Student: Which surface of the target does this binder cover?

Tutor: A patch of strands and loops on an archaeal CRISPR type III-associated domain protein, mixing hydrophobic side chains, charges and exposed backbone. The binder, a 78-residue minibinder, meets it with two helices. Every structure and binding effect we discuss is computed, not measured.

Student: The target sequence is: MSKLGPDLVLDFDRIRRLTIVEGALVNETPLRVGVGREAPLGSPVELAVITMKVNGRRRPYIPGSSLKGVFRSFIEQLARSSYPQLHDPWQFNDVENEEKDGFCVVCAIFGNKQVASHVRIYDAMPQSEPSISIRTGVGINREFQAVEPEVYYTEEFVNPGSKWKFRMDILNIEFPGEGDERSRYLRELFTTLKTVGLQVGARRSVGMGLIKLVDAKYKTYSIVDGALKLIDDGEL

The starting binder, our first incumbent, is: GDDAAVVRQFILQEAAFMFFEFAQELMEEEGIPEEDLDEFFRMMEDFLARDDHNPDTARAEVEGIFEEFAERRRRRRQ

Modelled complex:
């Protein structure tokens, strides 16, 4: 029962406005590090930080797809208080019904198979060299039970306090204004990121992966007299 | 809608972000003439308004617009 019609959701044939949100993500608790790995087929993204080796150097970053999944889940949770029968993204199959009854507000932000995303969330590259710790874990090899010694393994973690470049582009949504319901959900997302934070990656149950947004600013461009011009900016 | 409308939507979404990325680079240029920005915007709007995009060539077409725009700028400055 969203009030979002096709004029607001299927509107990629024109740029009415574009808002760029930039800032820094700070991990308040450790982030688990993986090496060049994307989520396995059919499972959620579990790694908060992925590294790549470029010219002999490790290049850690927080994948934009990981952030998008976390942000989408948060907004879905908020939206269910107003729309208890929200569909799952993979169950949305009929744009024609939503054109009649109103679009799913979550899909009208993040997209689905039939509705393009109105946001783009970039990989969060480090603002400064992250501090990484190595921890030794102990496992038991069940195939050899009492015959083999315990198996040792290492895990890498980004220590608390590292900063990551944040950027989200928001197309054709009147953000941070009051005229578009999607803006309210995005404002709640950013308020939560600035205050409580959100958890990304593995080991959330033990308090890992908490990120907060600091120094968030936005710039909005719109078409004025036939040119793309900066029409608004501010702090979030 | 039908499959063609859905495909067009995703083409336009990608194109819009490509156009914006290019425009952001232009706006970082000191002293860029307002005429150049106006023309780039018109070329962008013309592309986004079409309803005959080919999904196999649309990206190359947008890149071609960037090249044509750069060519037109060179002619004006000479």
């Amino acid at each position: 029962m969203s009030k979002l019609g096709p004029d607001l959701v299927l509107d990629f044939d024109r740029i009415r406005r574009l808002t760029i949100v930039e800032g820094a993500l700070v991990n308040e608790t450790p982030l688990r590090v993986g090496v060049g790995r994307e989520a396995p087929l059919g499972s959620p993204v579990e790694l908060a930080v992925i590294t790549m080796k470029v010219n002999g150097r490790r290049r850690p970053y927080i994948p934009g797809s990981s952030l998008k999944g976390v942000f989408r889940s948060f907004i879905e949770q908020l939206a269910r208080s107003s729309y208890p029968q929200l569909h799952d993204p993979w169950q949305f199959n009929d744009v024609e019904n939503e054109e009649k009854d109103g679009f799913c507000v979550v899909c009208a932000i993040f997209g689905n198979k039939q509705v393009a995303s109105h946001v783009r969330i970039y990989d969060a590259m480090p603002q400064s060299e992250p501090s990484i710790s190595i921890r030794t874990g102990v496992g038991i090899n069940r195939e050899f039970q009492a015959v083999e010694p315990e198996v040792y393994y290492t895990e890498e973690f980004v220590n608390p306090g590292s900063k990551w470049k944040f950027r989200m582009d928001i197309l054709n949504i009147e953000f941070p204004g009051e005229g578009d319901e999607r803006s309210r959900y995005l404002r709640e997302l950013f308020t939560t990121l600035k205050t409580v934070g959100l958890q990304v990656g593995a080991r959330r149950s033990v308090g890992m992966g908490l990120i907060k947004l600091v120094d968030a600013k936005y710039k909005t461009y719109s078409i004025v007299d036939g040119a793309l011009k900066l029409i608004d900016d501010g702090e979030l | 809608g039908d499959d063609a409308a859905v495909v067009r939507q995703f083409i336009l979404q990608e194109a819009a972000f490509m156009f914006f990325e290019f425009a952001q680079e232009l706006m970082e240029e000191e002293g860029i003439p307002e005429e150049d920005l106006d023309e780039f915007f018109r070329m962008m709007e013309d592309f986004l308004a079409r309803d005959d995009h080919n999904p196999d060539t649309a990206r190359a077409e947008v890149e071609g617009i960037f090249e044509e725009f750069a060519e037109r700028r060179r002619r004006r400055r000479q």

The first candidate has F to I at position 17, where the binder's first helix touches target V119, R120, D169 and L171. How would it fare?

Tutor: Likely far worse than the incumbent. No reliable pose emerges; perhaps isoleucine is too short to replace the ring.

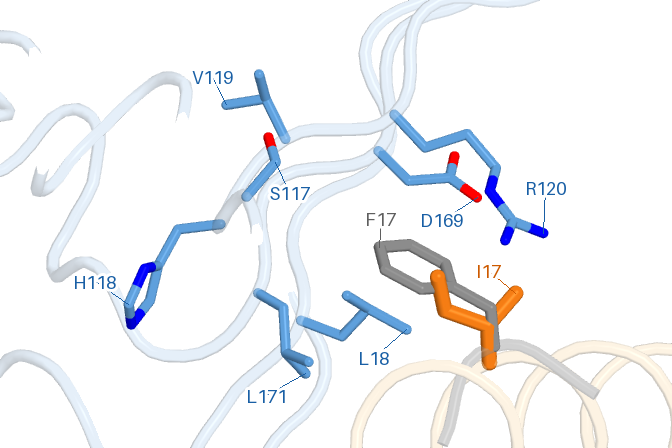
F to I at position 17 near target V119, R120, D169 and L171, with the old side chain gray, the new orange and target residues blue. Throughout, dashed lines are the polar contacts of just the one model drawn; the text follows the consensus of the predictions, so the two can differ.

Student: Take F to W at position 10 with L to A at position 12. Binder F10 lies along target K113 to A116, and L12 against target F12 and D13. Tighter or looser?

Tutor: Far looser, by prediction, with no dependable pose. Either the added bulk or the shortened side chain could be responsible.

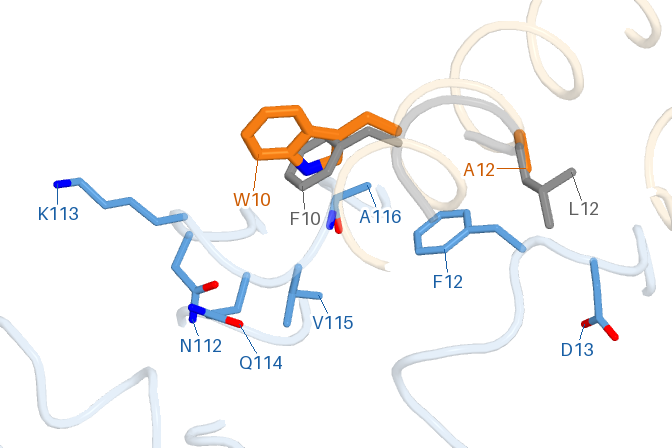
F to W at position 10 and L to A at position 12, beside target F12, D13 and K113 to A116.

Student: Binder Q13 touches target F12 and A116 and hydrogen-bonds to the S117 backbone. Is Q to F at position 13 a help or a hindrance?

Tutor: A large predicted hindrance. The pose is uncertain, but phenylalanine cannot make that bond and may crowd the loop.

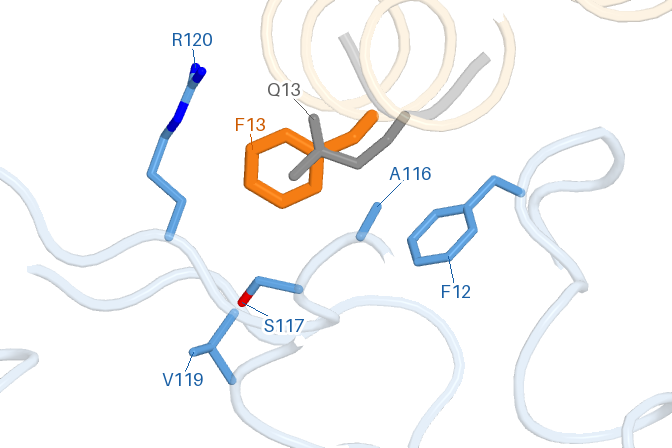
Q to F at position 13, near target F12, A116 and S117.

Student: Binder F20 sits among target L18, I20, Y221 and L228. Does F to Y at position 20 do anything?

Tutor: It greatly weakens modelled binding. Tyrosine touches target I15, L18 and L228 but loses I20 and Y221, and binder L48 leaves target D13. A hydroxyl probably suits this greasy patch poorly.

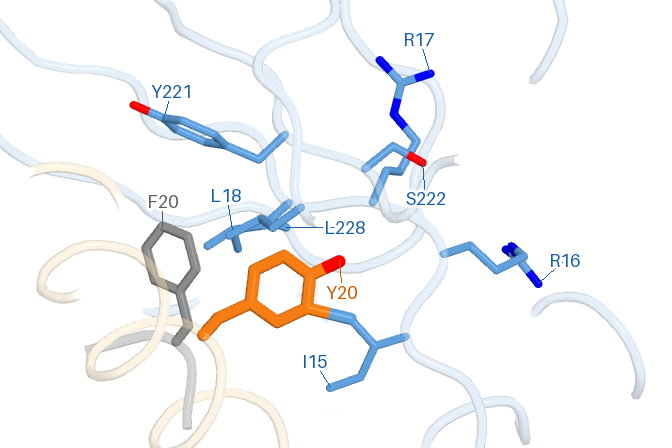
F to Y at position 20, near target I15, L18, Y221 and L228.

Student: Binder E14 forms a salt bridge with target R120. Does E to Q at position 14 compromise binding?

Tutor: No, predicted binding is intact, and the incumbent stays. Glutamine only grazes R120, so the bridge seems dispensable.

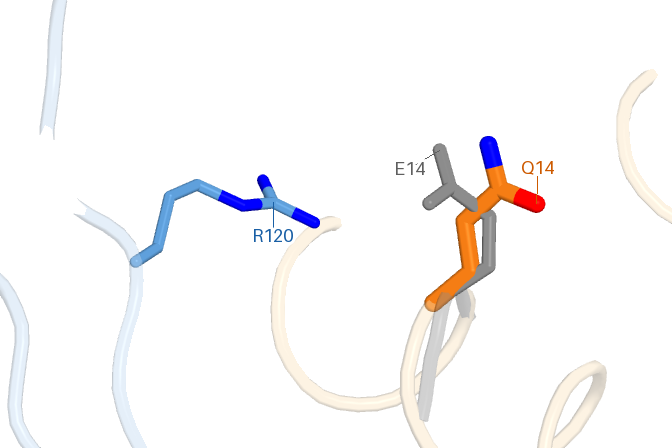
E to Q at position 14, beside target R120.

Student: Consider F to Y at position 10, along target K113 to A116, with F to Q at position 41, where the second helix meets target I223, G226 and A227. Stronger or weaker grip?

Tutor: Weaker, in the model. Y10 and Q41 hydrogen-bond to the target backbone at N112 and G226 respectively, but each touches less of its old patch, and binder Q24 loses its bond to target R167. Neither mutation can be blamed individually.

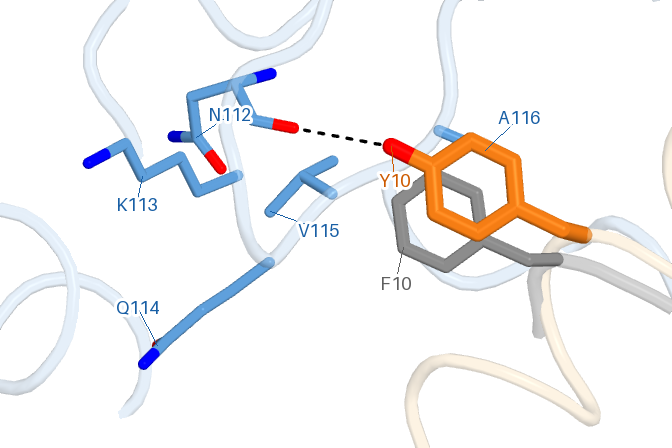
F to Y at position 10, beside target N112 to A116.

Student: How about D to R at position 2 with D to A at position 38? Binder D2 has no steady contact, and D38 brushes target G226 and A227.

Tutor: Likely better, and this becomes the incumbent. R2 forms salt bridges with target E96 and E99, while A38 skims G226. Complementary charge is a plausible reason, though the mutations are not separated.

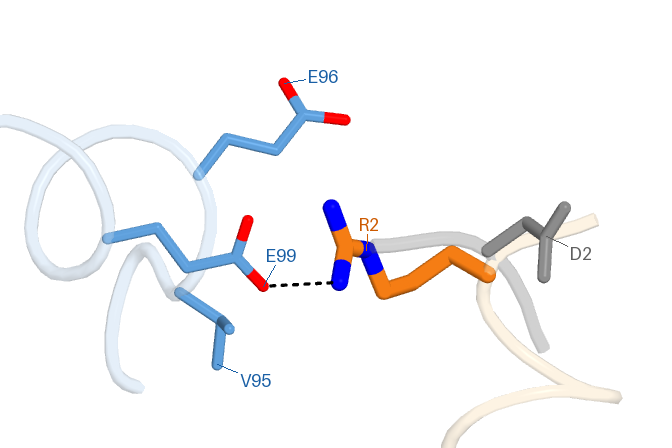
D to R at position 2, near target V95, E96 and E99.

Student: Does H in place of the ring among target L18, I20, Y221 and L228, that is, F to H at position 20, bind more tightly or loosely?

Tutor: Much more loosely, the prediction says. Histidine keeps only target L18 and I20. As with tyrosine, a more polar ring seems unwelcome.

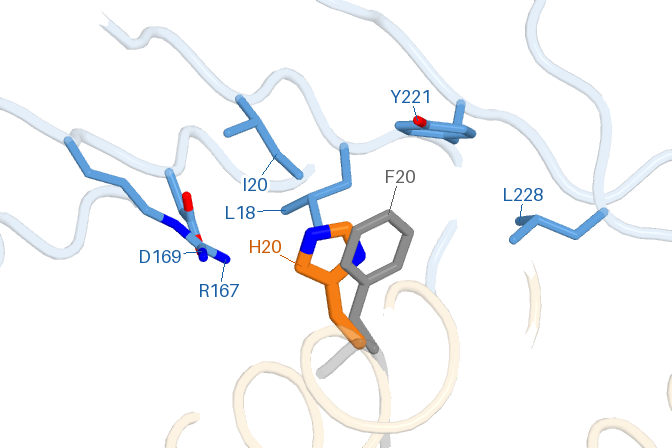
F to H at position 20, near target L18, I20, Y221 and L228.

Student: Your verdict on L to I at position 12, against target F12 and D13, with E to D at position 45, which lacks steady contacts?

Tutor: A major hindrance, as computed. Isoleucine keeps the same partners and D45 gains none, so contacts don't explain it. Both replacements favor helices less, which might matter.

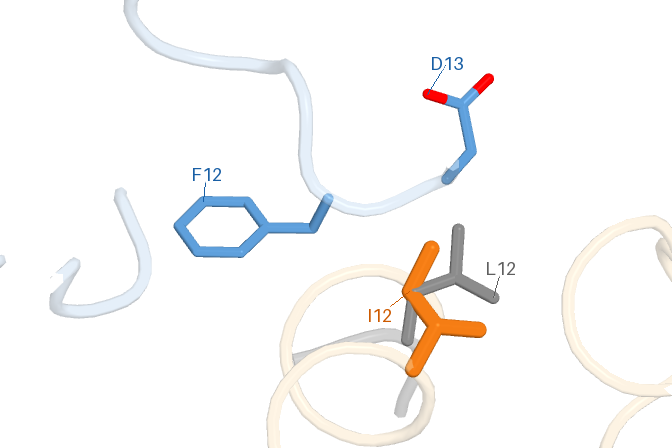
L to I at position 12, beside target F12 and D13.

Student: Does pairing F to I at position 17 with A to V at position 23 change anything? The ring meets target V119, R120, D169 and L171; the alanine just reaches target L228.

Tutor: Predicted binding falls sharply, with no trustworthy pose. Isoleucine at 17 does that alone, so we learn only that valine doesn't rescue it.

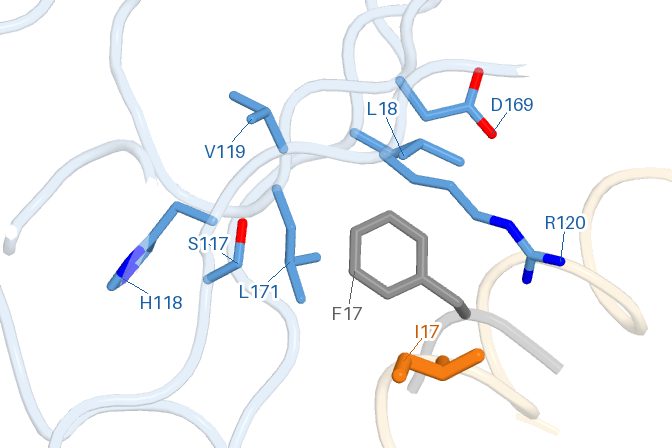
F to I at position 17, near target V119, R120, D169 and L171.

Student: Binder Q9 touches target F12, V115 and A116 and hydrogen-bonds to the Q114 and A116 backbone. Does Q to I at position 9 compromise binding?

Tutor: Yes, in the prediction. Isoleucine still touches target F12 and A116 but cannot bond to the loop through its side chain, the likely cost.

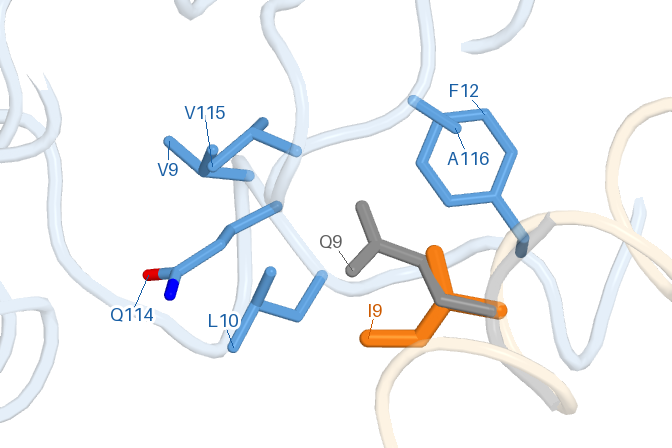
Q to I at position 9, near target F12 and Q114 to A116.

Student: And does Q to N at position 9, at that same loop, weaken or strengthen the grip?

Tutor: Neither; the modelled grip is essentially unchanged, so glutamine stays. Asparagine keeps target F12 and the A116 backbone bond, which may suffice, although binder R2 loses its bridge to E96.

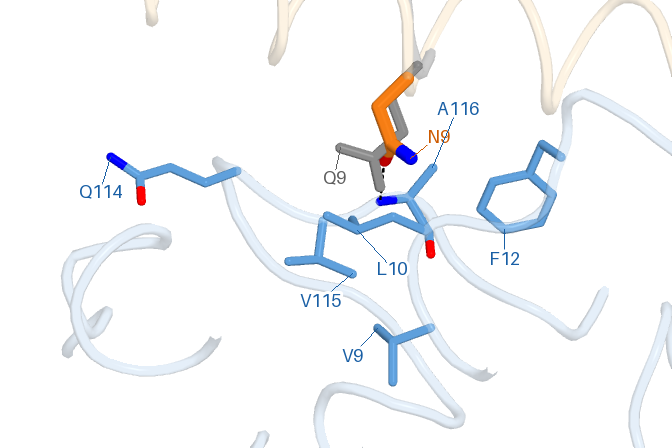
Q to N at position 9, near target F12 and Q114 to A116.

Student: How would L to M at position 12 fare, replacing the leucine against target F12 and D13?

Tutor: Likely worse. Methionine has the same partners, so the contacts offer no explanation.

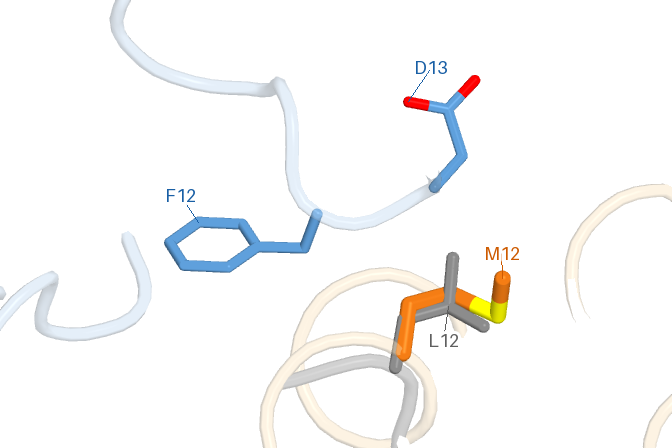
L to M at position 12, beside target F12 and D13.

Student: With L to N at position 12, facing those same residues, is binding tighter or looser?

Tutor: It is expected to bind about as well, so leucine stays. Asparagine touches target F12 and hydrogen-bonds to its backbone, and binder L48 gains target R14. Shape may matter more than greasiness here, since asparagine branches where leucine does.

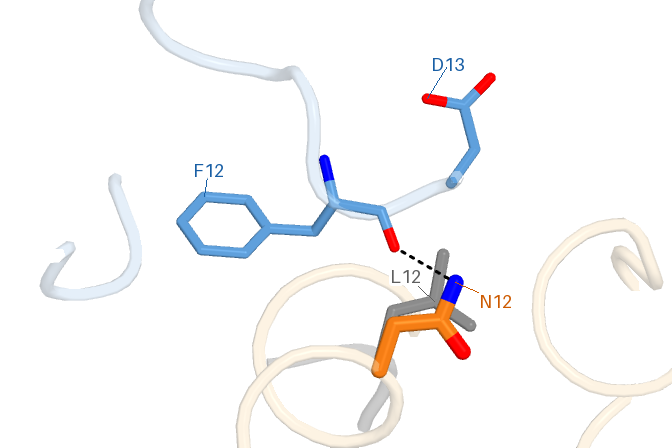
L to N at position 12, beside target F12 and D13.

Student: Binder A16 touches target I15. Is A to L at position 16 a help or a hindrance?

Tutor: A predicted help, giving a new incumbent. Leucine reaches target F12, I15 and L171, probably filling hydrophobic space. Binder F19 gains target I15, and F20 gains target R17 and L171, though binder F10, F41 and M44 lose some contact.

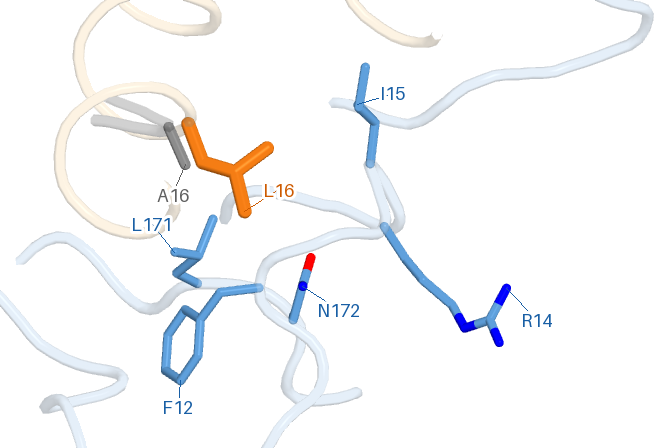
A to L at position 16, among target F12, I15 and L171.

Student: Does L to I at position 16, amid target F12, I15 and L171, make any difference?

Tutor: Yes, it weakens computed binding. Isoleucine keeps those partners, but the gains at binder F19 and F20 vanish. Branching nearer the backbone may alter how the helix sits.

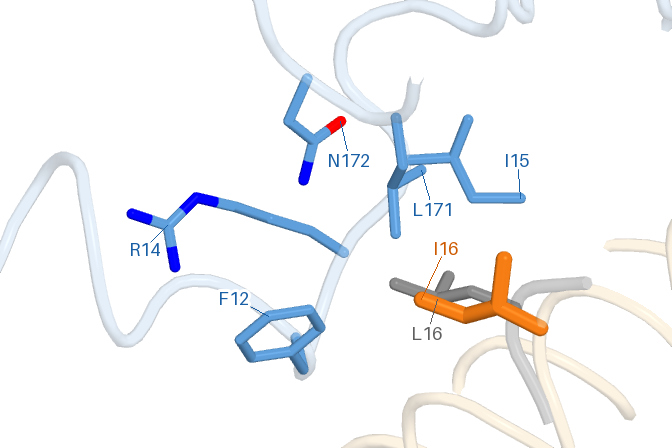
L to I at position 16, among target F12, I15 and L171.

Student: Binder F41 now rests against target I223 and G226. Does F to V at position 41 compromise binding?

Tutor: No, it strengthens predicted binding and becomes the incumbent. Valine keeps I223, and binder A38 gains target A227. A smaller side chain may let the second helix settle closer.

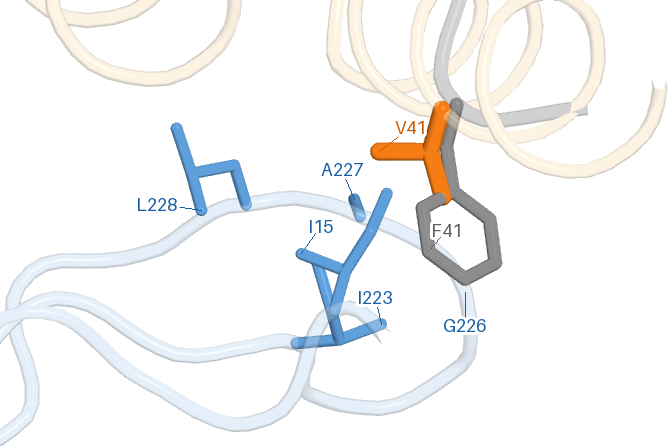
F to V at position 41, near target I223, G226 and A227.

Student: Binder V6 touches target Q114. Does V to I at position 6 weaken or strengthen the grip?

Tutor: Neither, in the model, so valine stays. Isoleucine also touches Q114, and its extra carbon apparently adds little.

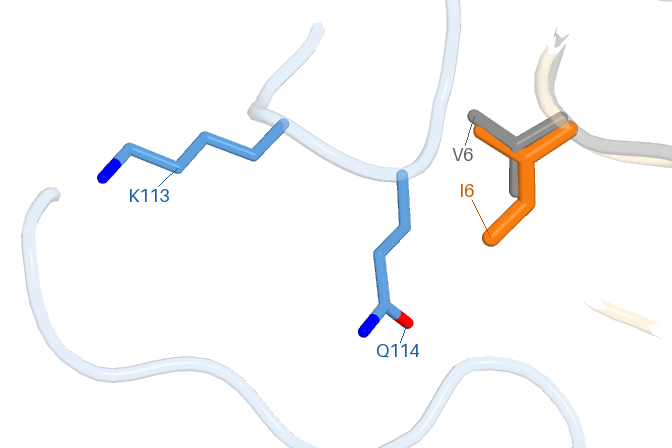
V to I at position 6, beside target K113 and Q114.

Student: Which design is best overall?

Tutor: The incumbent carrying R2, L16, A38 and V41. It is predicted to bind far better than the start, with a confidently modelled interface.

Its sequence is: GRDAAVVRQFILQEALFMFFEFAQELMEEEGIPEEDLAEFVRMMEDFLARDDHNPDTARAEVEGIFEEFAERRRRRRQ

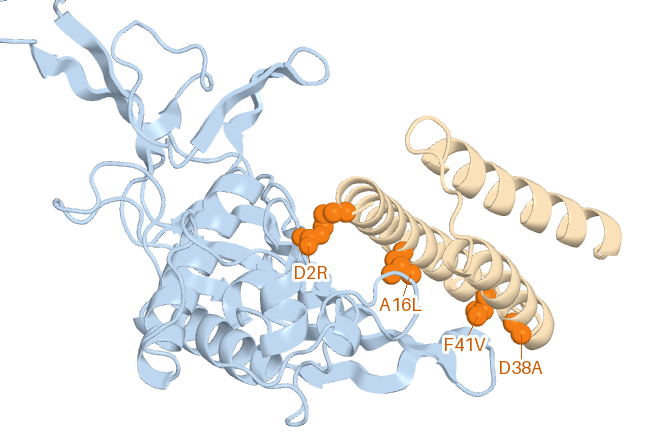
The final complex, target pale blue and binder pale orange, with side chains that differ from the start as orange spheres.

Student: What does this target want from a binder?

Tutor: The predictions favor a hydrophobic center on the first helix: leucine at 16 against target F12, I15 and L171, and phenylalanines at 17 and 20 around target L18 and L171. Beside it, they favor amides that bond to the target's loop backbone, glutamine or asparagine at 9 and glutamine at 13. Position 12 accepts leucine or asparagine. At the edges, they favor valine over phenylalanine at 41, and arginine at 2 facing target E96 together with alanine at 38. The charge at 14 appears optional.

They argue against polar rings at 20, isoleucine at 16 or 17, methionine at 12, and trading the amides at 9 or 13 for hydrophobic side chains.